Gripping a protein surface is awkward when acids, bases and greasy side chains sit side by side, because a group that suits one neighbor may repel the next. That was the problem posed by a mostly helical patch on an integrase, and the binder was an antibody Fv. All structures and binding outcomes here were estimated by computation, and none was measured.

The target: MASYRKRSNGWEYRINYYDSTGKRKPKTKGGFRTKSEAIKAAAEMELKLQDNVNVDEDITLYDYFKQWCEVYKKPTVSKITYKAYINSQRKIELFFGDKKLKSITATEYQRVLNSYAKTHAQDTVERFNVHVKTKIYKI

The starting antibody: VH: EVQLVQSGAEVKKPGESLKISCKGSGYSFTDESFGWVRQMPGKGLEWMGFINEQTSEINYAPSFQGQVTISADKSISTAYLQWSSLKASDTAMYYCARLEIDGPKPARWSWGQGTLVTVSS VL: DIQMTQSPSSLSASVGDRVTITCRASQSIRYRLAWYQQKPGKAPKLLIYAADILESGVPSRFSGSGSGTDFTLTISSLQPEDFATYYCQQYRKDPHTFGQGTKVEIK

Co-folded model of the target and the binder:
């Protein structure tokens, strides 16, 4: 999630995070003497930012993912690429229905991926996982 | 394979009590539900309500709230529909149905064979 | 409660005809729509779930489409065994309501 870059004045981290409405925002900070100091500071900042993302405890995974797609992907990706996000929305509905985002555990999500992999190609399952995992795995 | 086997046909008089059953087999217990559906003679299907097998939570359709009791015994995979005092208007076919809601499988319903309840005044 | 409205209430058709039945939900049910076939004296038989997924053992002449509030069941070439009553059901929100049914009769 965090990225690091060496600048003339020290190391810089960049974190992308999602606020309580699902809007993506960047956070950058530089001037760290070592990369290790930047990594530690980024980890601390990621923890603080997570508290702001978890405001709506009643939102379903489906509704969150659909809103996220409409705001951040539909206007920015090609029509063909967006079809993959629509397919992921349908898979989320089939696998999770109205389950709330906060109620889905990492173990439960992994079990769904394992079952999906039994009947589908590896590339298909990985595409779904790339789309969805950051909504489930917050760390 | 999921199978739902319902108890046999019943002939009753108004005011009598009745409890009919639906026994499920061929599945593992997870977050799943047993539902009941009424079909009056010559009429369509009416959803009555369901019980969540794991939590024992019951959800009634508004027109059936207080009219029947839905229950289950998960130790024997059996759902029940019960009347304390039957009316002639309770004459109908009653189906149980099972909803597979969670995990990697799509949600769908399995149906029992039906229990004919006749209440003659 | 989510109301499910089927159209038409009945239709007459000949063997080999293409038959289309529609179902409209009073609010979005996403893909949580099932289609059933019922013959007199029998339990309903699941044909399609999740709007367009064919149940195992159901002939490929049956197909479903739609999402949100508008859904369609299509029989591409009607067979003698297809004369029955068809129901849609939403299963997104309790209570899981049915449409009123569509009777398909021999012309």
């Amino acid at each position: 999630m965090a990225s690091y870059r060496k600048r003339s004045n020290g190391w810089e981290y960049r974190i992308n995070y999602y606020d309580s409405t699902g809007k993506r925002k960047p956070k950058t900070k530089g001037g760290f003497r070592t990369k290790s100091e930047a990594i530690k500071a980024a980890a601390e900042m990621e923890l603080k930012l997570q508290d702001n993302v978890n405001v709506d405890e009643d939102i379903t995974l489906y509704d969150y993912f659909k809103q996220w797609c409409e705001v951040y992907k539909k206007p920015t990706v090609s029509k063909i690429t967006y079809k993959a996000y629509i397919n992921s929305q349908r898979k989320i509905e089939l696998f999770f229905g109205d389950k709330k985002l906060k109620s889905i555990t990492a173990t439960e999500y992994q079990r769904v991926l394992n079952s999906y992999a039994k009947t589908h190609a590896q590339d298909t399952v990985e595409r779904f996982n790339v789309h969805v995992k950051t909504k489930i795995y917050k760390i | 394979e999921v199978q739902l086997v319902q108890s046999g046909a019943e002939v009753k008089k108004p005011g009598e009590s009745l409890k009919i059953s639906c026994k499920g087999s061929g599945y593992s217990f997870t977050d799943e539900s047993f539902g009941w559906v009424r079909q009056m003679p010559g009429k369509g299907l009416e959803w009555m309500g369901f019980i969540n097998e794991q939590t024992s939570e019951i959800n009634y359709a508004p027109s059936f709230q207080g009219q029947v009791t839905i229950s289950a015994d998960k130790s024997i995979s059996t759902a029940y529909l019960q009347w304390s005092s039957l009316k002639a208007s309770d004459t109908a076919m009653y189906y149980c149905a099972r909803l597979e809601i969670d995990g990697p499988k799509p949600a769908r319903w399995s149906w029992g064979q039906g229990t004919l309840v006749t209440v003659s005044s | 409660d989510i109301q499910m409205t089927q159209s038409p209430s009945s239709l007459s058709a000949s063997v080999g005809d293409r038959v289309t039945i529609t179902c409209r939900a009073s609010q979005s049910i996403r893909y949580r729509l099932a289609w059933y076939q019922q013959k007199p004296g029998k339990a309903p038989k699941l044909l399609i779930y999740a709007a367009d997924i064919l149940e195992s053992g159901v002939p490929s002449r049956f197909s479903g489409s739609g999402s949100g509030t508008d859904f369609t069941l299509t029989i591409s070439s009607l067979q003698p065994e297809d004369f029955a009553t068809y129901y849609c059901q939403q299963y997104r929100k309790d209570p899981h309501t049915f449409g009123q049914g569509t009777k398909v009769e021999i012309k």

Antibody residues are marked HC for heavy chain or LC for light chain and numbered sequentially along each. Unmarked residues belong to the target.

At the start, the light chain made most of the contacts. In CDR-L1, LC Arg30 formed salt bridges with Asp63 and Asp98, LC Tyr31 lay against Arg90 and Glu93, and LC Arg32 paired with Glu93. In CDR-L2, LC Asp52 paired with Arg90 and LC Ile53 rested on Leu94. A script chose the substitutions, and each variant was compared with the baseline, the best design up to that point.

With HC E32N + LC I29V + LC Y31F, the antibody was predicted to bind less readily. No reliable pose emerged. Only LC Tyr31 had been in steady contact, against Arg90 and Glu93, but the loss could not be pinned on any one substitution.

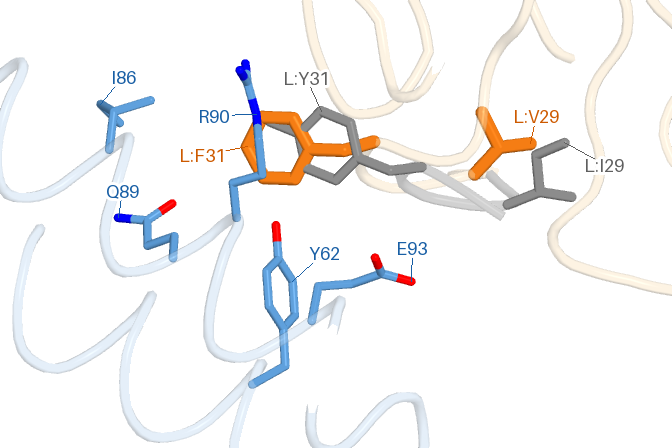
LC Y31F and LC I29V near Tyr62, Arg90 and Glu93, with old side chains in gray, new ones in orange and target residues in blue. The close-ups each come from a single predicted structure, whose polar contacts are dashed; the text counts only contacts that most of the models share.

As a result of HC K105V + LC R32K + LC D52Q, predicted affinity fell. Again the complex could not be modelled with confidence. HC Lys105 had only grazed Leu94, whereas LC Arg32 and LC Asp52 had held salt bridges to Glu93 and Arg90. Lysine has a less extensive hydrogen-bonding head than arginine, and glutamine has no charge, so both pairings may have suffered.

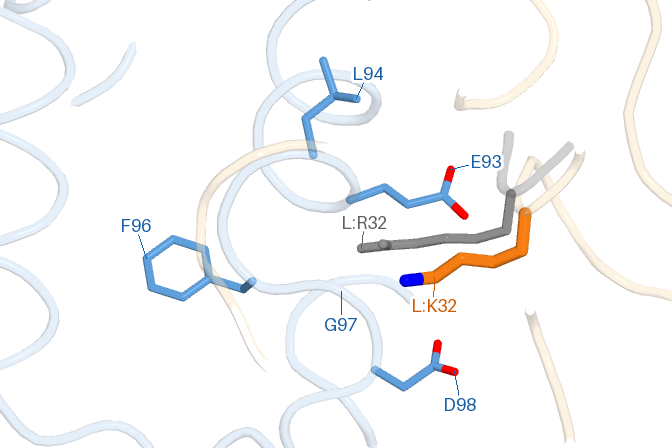
LC R32K beside Glu93, Leu94 and Asp98.

Judged against the baseline, LC A50V + LC D52A + LC I53D improved predicted binding. LC Ala50 had offered a backbone hydrogen bond to Arg90, while the larger valine packed against Arg90, Glu93 and Leu94. LC Ala52 gave up its predecessor's salt bridge but still touched Arg90, and LC Asp53 traded contact with Leu94 for salt bridges to both Arg90 and Lys91.

In effect, the loop's acid moved to where it could reach both bases, and the valine took up contact with Leu94. Together these plausibly outweighed LC Arg30's lost links to Thr60 and Asp63. All three substitutions were carried forward.

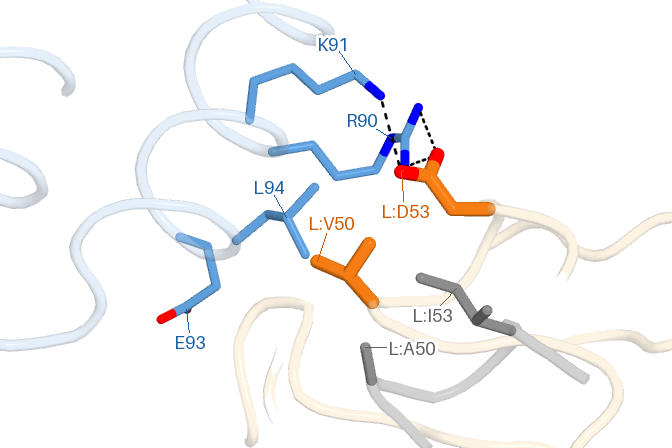
LC A50V and LC I53D with Arg90, Lys91, Glu93 and Leu94.

For HC P104R + LC R30N + LC Y31V, the computed change in binding was a large decrease. There was no dependable pose. HC Pro104 had rested on Val112 and Ser115, LC Arg30 had bridged Glu93 and Asp98, and LC Tyr31 had covered Tyr62, Gln89, Arg90 and Glu93. Losing a charge and a broad ring while adding bulk to CDR-H3 offered several possible causes.

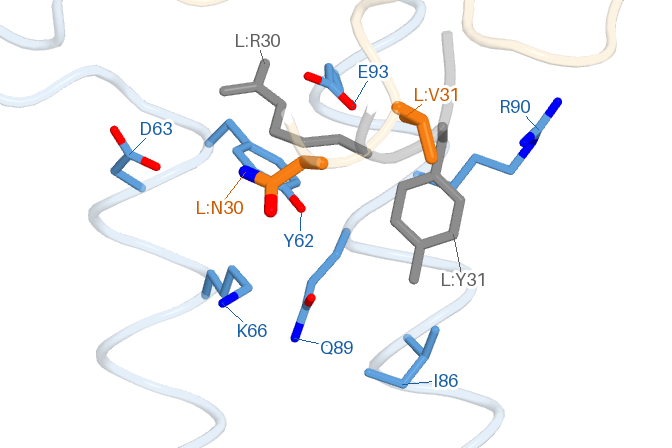
LC R30N and LC Y31V near Tyr62, Asp63, Arg90 and Glu93.

LC Y31F alone was predicted to bind far more strongly than the baseline. Phenylalanine kept the tyrosine's contacts with Tyr62, Gln89, Arg90 and Glu93 and added Ile86. The ring apparently sat better without a hydroxyl, which is costly to bury unless it finds a partner. The substitution was kept. It had also appeared in the first variant, so its effect seemed to depend on the accompanying substitutions or on the remodelled CDR-L2.

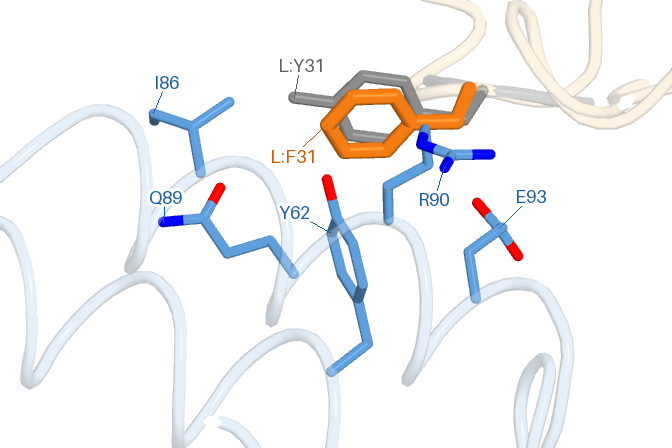
LC Y31F among Tyr62, Ile86, Gln89, Arg90 and Glu93.

Carrying LC D53I, the antibody was expected to bind far less readily. Removing the carboxylate that paired with Arg90 and Lys91 left no convincing pose. Isoleucine had been tolerated here at the start, but LC Asp52 had then supplied a negative charge. With neither acid present, the loop probably had nothing to complement these bases.

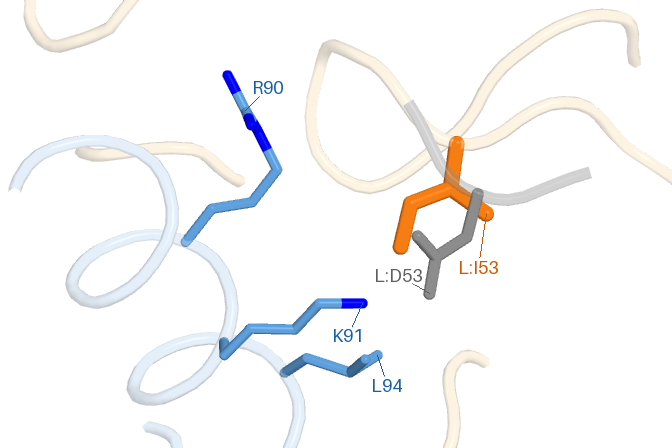
LC D53I next to Arg90, Lys91 and Leu94.

After LC I29V, predicted affinity held about level. The isoleucine had made no steady contact, and the valine only brushed Glu93. A salt bridge from LC Arg92 to Asp98 disappeared at little apparent cost, and the baseline stayed.

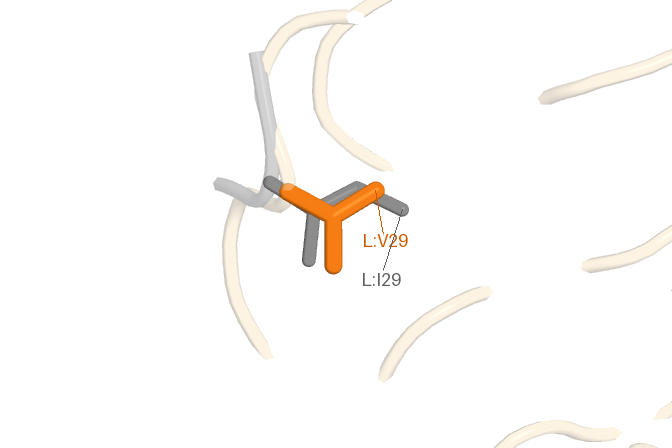
LC I29V, with no target residue close enough to be drawn.

Relative to the baseline, HC G103P + HC W109S gave better predicted binding. Neither original CDR-H3 residue had engaged the target steadily. The new proline packed against Phe95, while the serine stayed clear, and LC Arg32 gained a salt bridge to Asp98 as LC Arg92 lost its own. Proline might have helped by stiffening the loop and adding a nonpolar contact, though the substitutions were never separated. Both were carried forward.

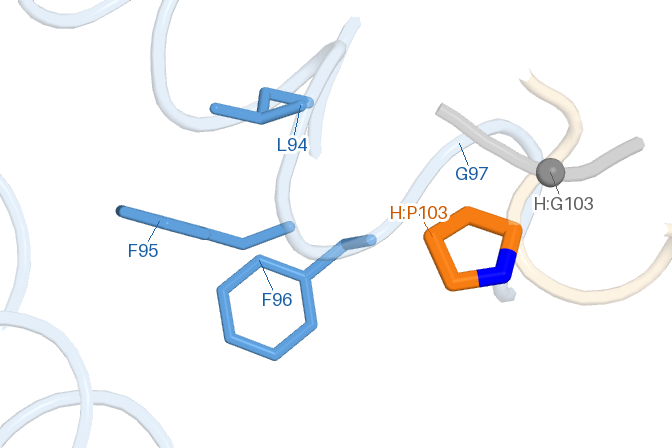
HC G103P beside Leu94, Phe95, Phe96 and Gly97.

HC F34I + LC H96Y produced essentially no change in modelled binding. Neither position held a steady contact before or after, so the baseline was retained.

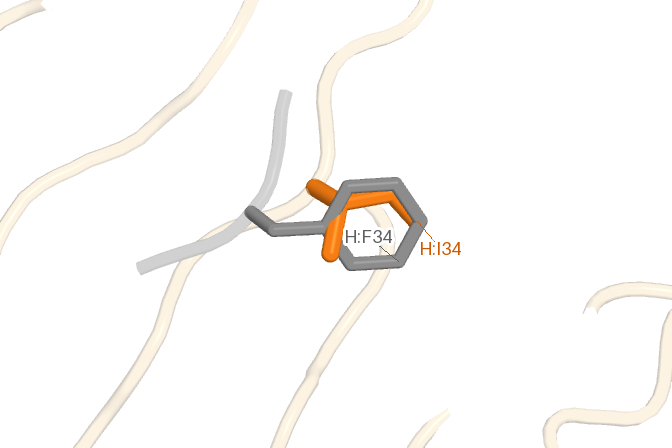
HC F34I, with no target residue near enough to show.

HC E53P + HC Q54N + LC H96Y came out roughly equivalent to the baseline in predicted affinity. Old and new side chains alike, in CDR-H2 and CDR-L3, stayed off the target, and none of the substitutions was kept.

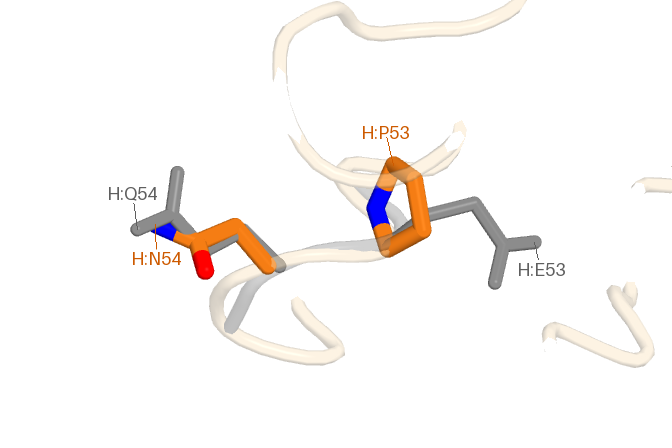
HC E53P and HC Q54N, with no target residue in drawing range.

With LC F31Y + LC R32Y + LC Y49T, the antibody was predicted to bind much less readily. No trustworthy pose was found. The variant restored the previously disfavored hydroxyl beside Ile86, removed the charge pairing LC Arg32 with Glu93 and Asp98, and shortened LC Tyr49, a framework residue lying on Leu94. Any of these could have contributed.

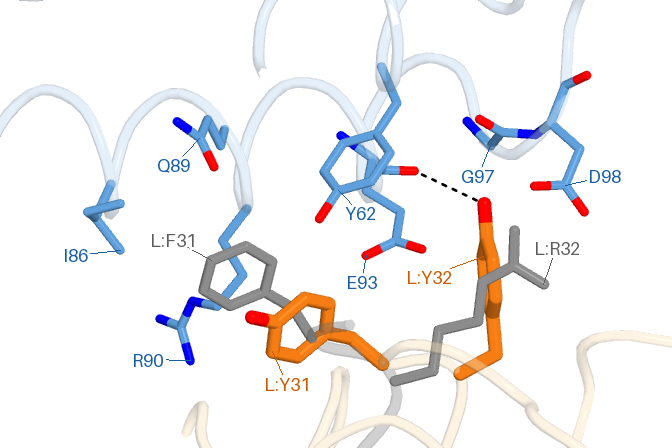
LC F31Y and LC R32Y near Ile86, Arg90, Glu93 and Asp98.

Following HC Q54N + HC P106I + LC I29V, computed affinity stayed about the same. HC Ile106 grazed Leu94, where the proline no longer had a steady contact. LC position 29 brushed Glu93 with either side chain, and HC position 54 remained out of contact. Such glancing touches seemed to add little, and the baseline stood.

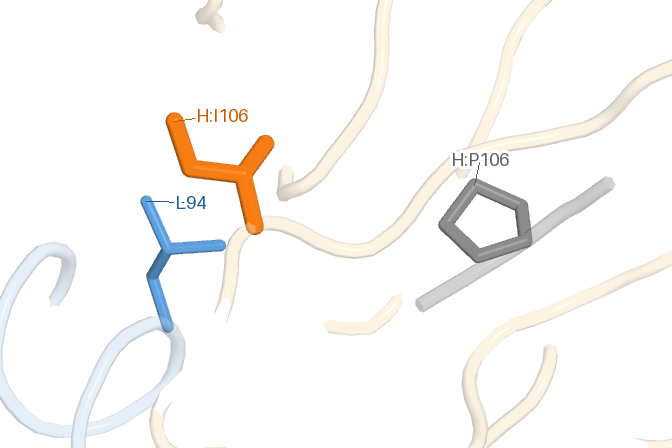
HC P106I near Leu94, with the old binder laid onto the new pose.

Measured against the baseline prediction, LC R30Y sharply diminished modelled binding. Tyrosine still packed against Tyr62 and Glu93, but the arginine's salt bridges to Glu93 and Asp98 were gone, and LC Val50 also lost touch with Glu93. This single substitution suggested that filling the space was not enough and that the positive charge mattered.

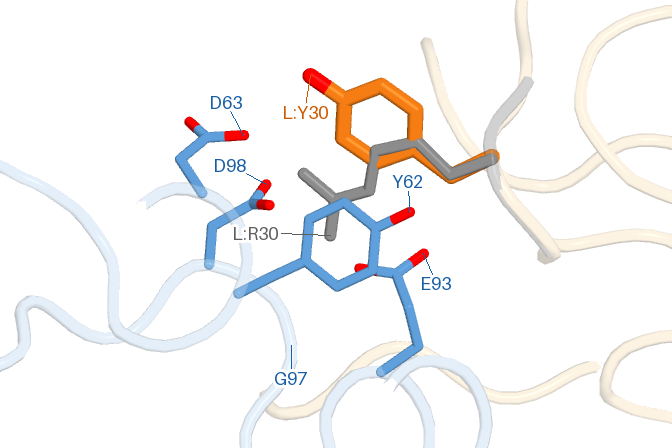
LC R30Y among Tyr62, Asp63, Glu93 and Asp98.

For HC S33N + LC R32S + LC K93S, the predicted change in binding was negligible. LC Ser32 replaced the arginine's salt bridges to Glu93 and Asp98 with a hydrogen bond to Glu93, and the other two positions stayed out of contact. Meanwhile, LC Arg92 regained Asp98 and HC Pro104 settled against Phe95, which may have compensated. The baseline was unchanged, but LC Arg32 looked replaceable in this setting, so its loss alone need not explain the earlier setbacks.

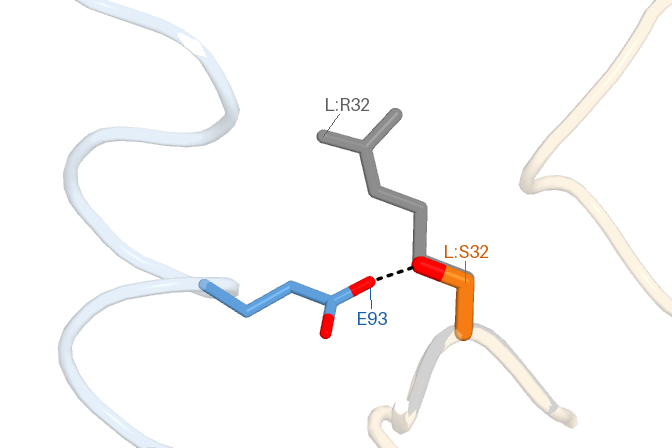
LC R32S beside Glu93, with the old binder laid onto the new pose.

HC K105L + LC D53M was computed to bind far more weakly than the baseline. The leucine, like the lysine before it, only skimmed the target. Methionine brushed Arg90, Lys91, Leu94 and His120 but could not replace the aspartate's salt bridges, and LC Val50 lost its backbone hydrogen bond to Arg90. As with LC D53I, the missing acid was the likely cause.

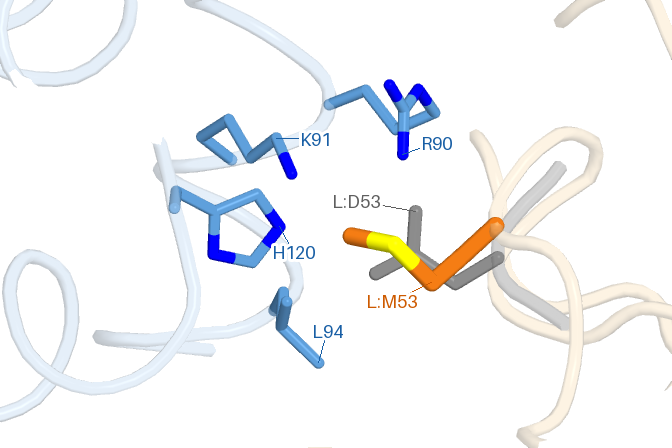
LC D53M with Arg90, Lys91, Leu94 and His120.

Bearing HC D102G + LC R30S + LC A52S, the antibody was expected to bind far less readily. LC Ser30 hydrogen-bonded to Glu93 in place of the arginine's salt bridges, and LC Ser52 hydrogen-bonded to Arg90 where alanine had packed. HC position 102 lost a faint touch on Lys99, and LC Phe31 and LC Val50 slipped off Glu93. LC Arg92 picked up Asp98 again, but the pattern echoed LC R30Y, suggesting that neutral contacts were poor replacements for LC Arg30.

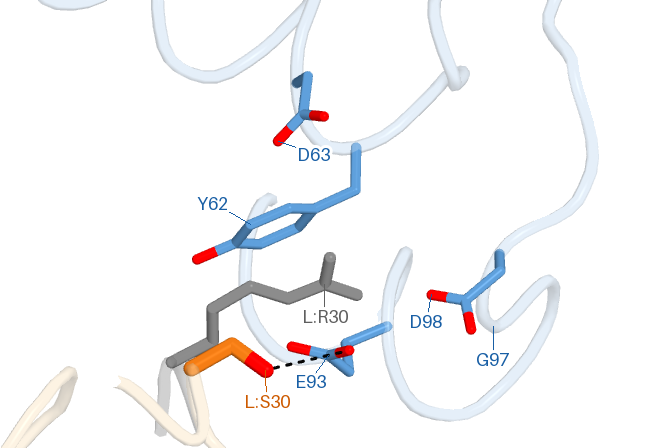
LC R30S near Tyr62, Asp63, Glu93 and Asp98.

As a result of LC R30L + LC R32K + LC V50R, predicted affinity dropped steeply. The model gave no confident placement. Leucine removed the charge facing Glu93 and Asp98, lysine altered the other side chain pairing with them, and arginine put a long cation where valine had fitted between Arg90, Glu93 and Leu94. Lost attraction, crowding and repulsion from Arg90 were all plausible.

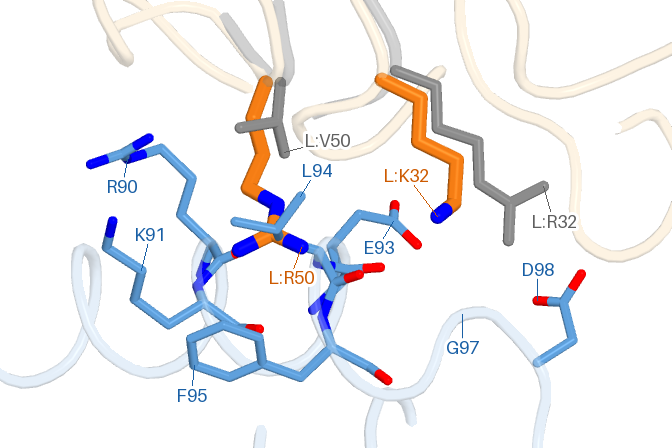
LC V50R and LC R32K near Arg90, Glu93, Leu94 and Asp98, with the variant laid onto the earlier design's pose.

The best design overall combined LC A50V + LC D52A + LC I53D, LC Y31F and HC G103P + HC W109S. It had a confidently modelled interface and was predicted to bind far better than the starting antibody.

The final antibody: VH: EVQLVQSGAEVKKPGESLKISCKGSGYSFTDESFGWVRQMPGKGLEWMGFINEQTSEINYAPSFQGQVTISADKSISTAYLQWSSLKASDTAMYYCARLEIDPPKPARSSWGQGTLVTVSS VL: DIQMTQSPSSLSASVGDRVTITCRASQSIRFRLAWYQQKPGKAPKLLIYVAADLESGVPSRFSGSGSGTDFTLTISSLQPEDFATYYCQQYRKDPHTFGQGTKVEIK

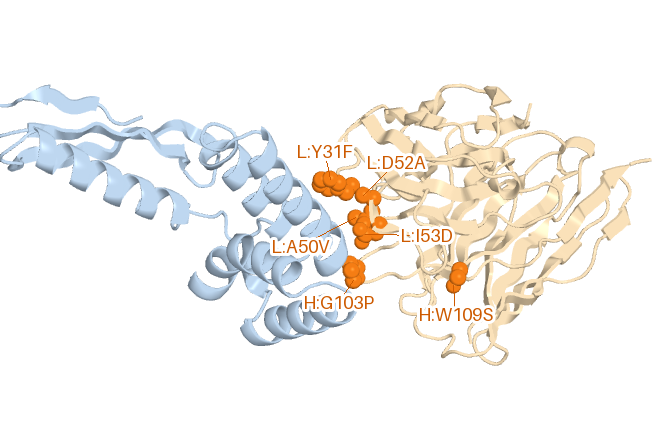
The whole final complex, with the target in pale blue, the binder in pale orange and side chains that differ from the start as orange spheres.

For this target, the predictions favored matching charges on either side of a nonpolar center. The clearest preferences, each backed by a single substitution, were arginine at LC 30 for Glu93 and Asp98, aspartate at LC 53 for Arg90 and Lys91, and phenylalanine at LC 31 against Tyr62, Ile86 and their neighbors. Compact nonpolar side chains at LC 50 and LC 52, with proline at HC 103 against Phe95, were favored as parts of combinations. LC Tyr49 covered Leu94, and LC Arg32 reinforced the pairing with the acids, though serine was tolerated there in one variant.

The predictions argued against neutralizing LC 30, leaving CDR-L2 without an acid, or restoring the hydroxyl at LC 31. Extra glancing contacts and changes away from the interface generally offered little.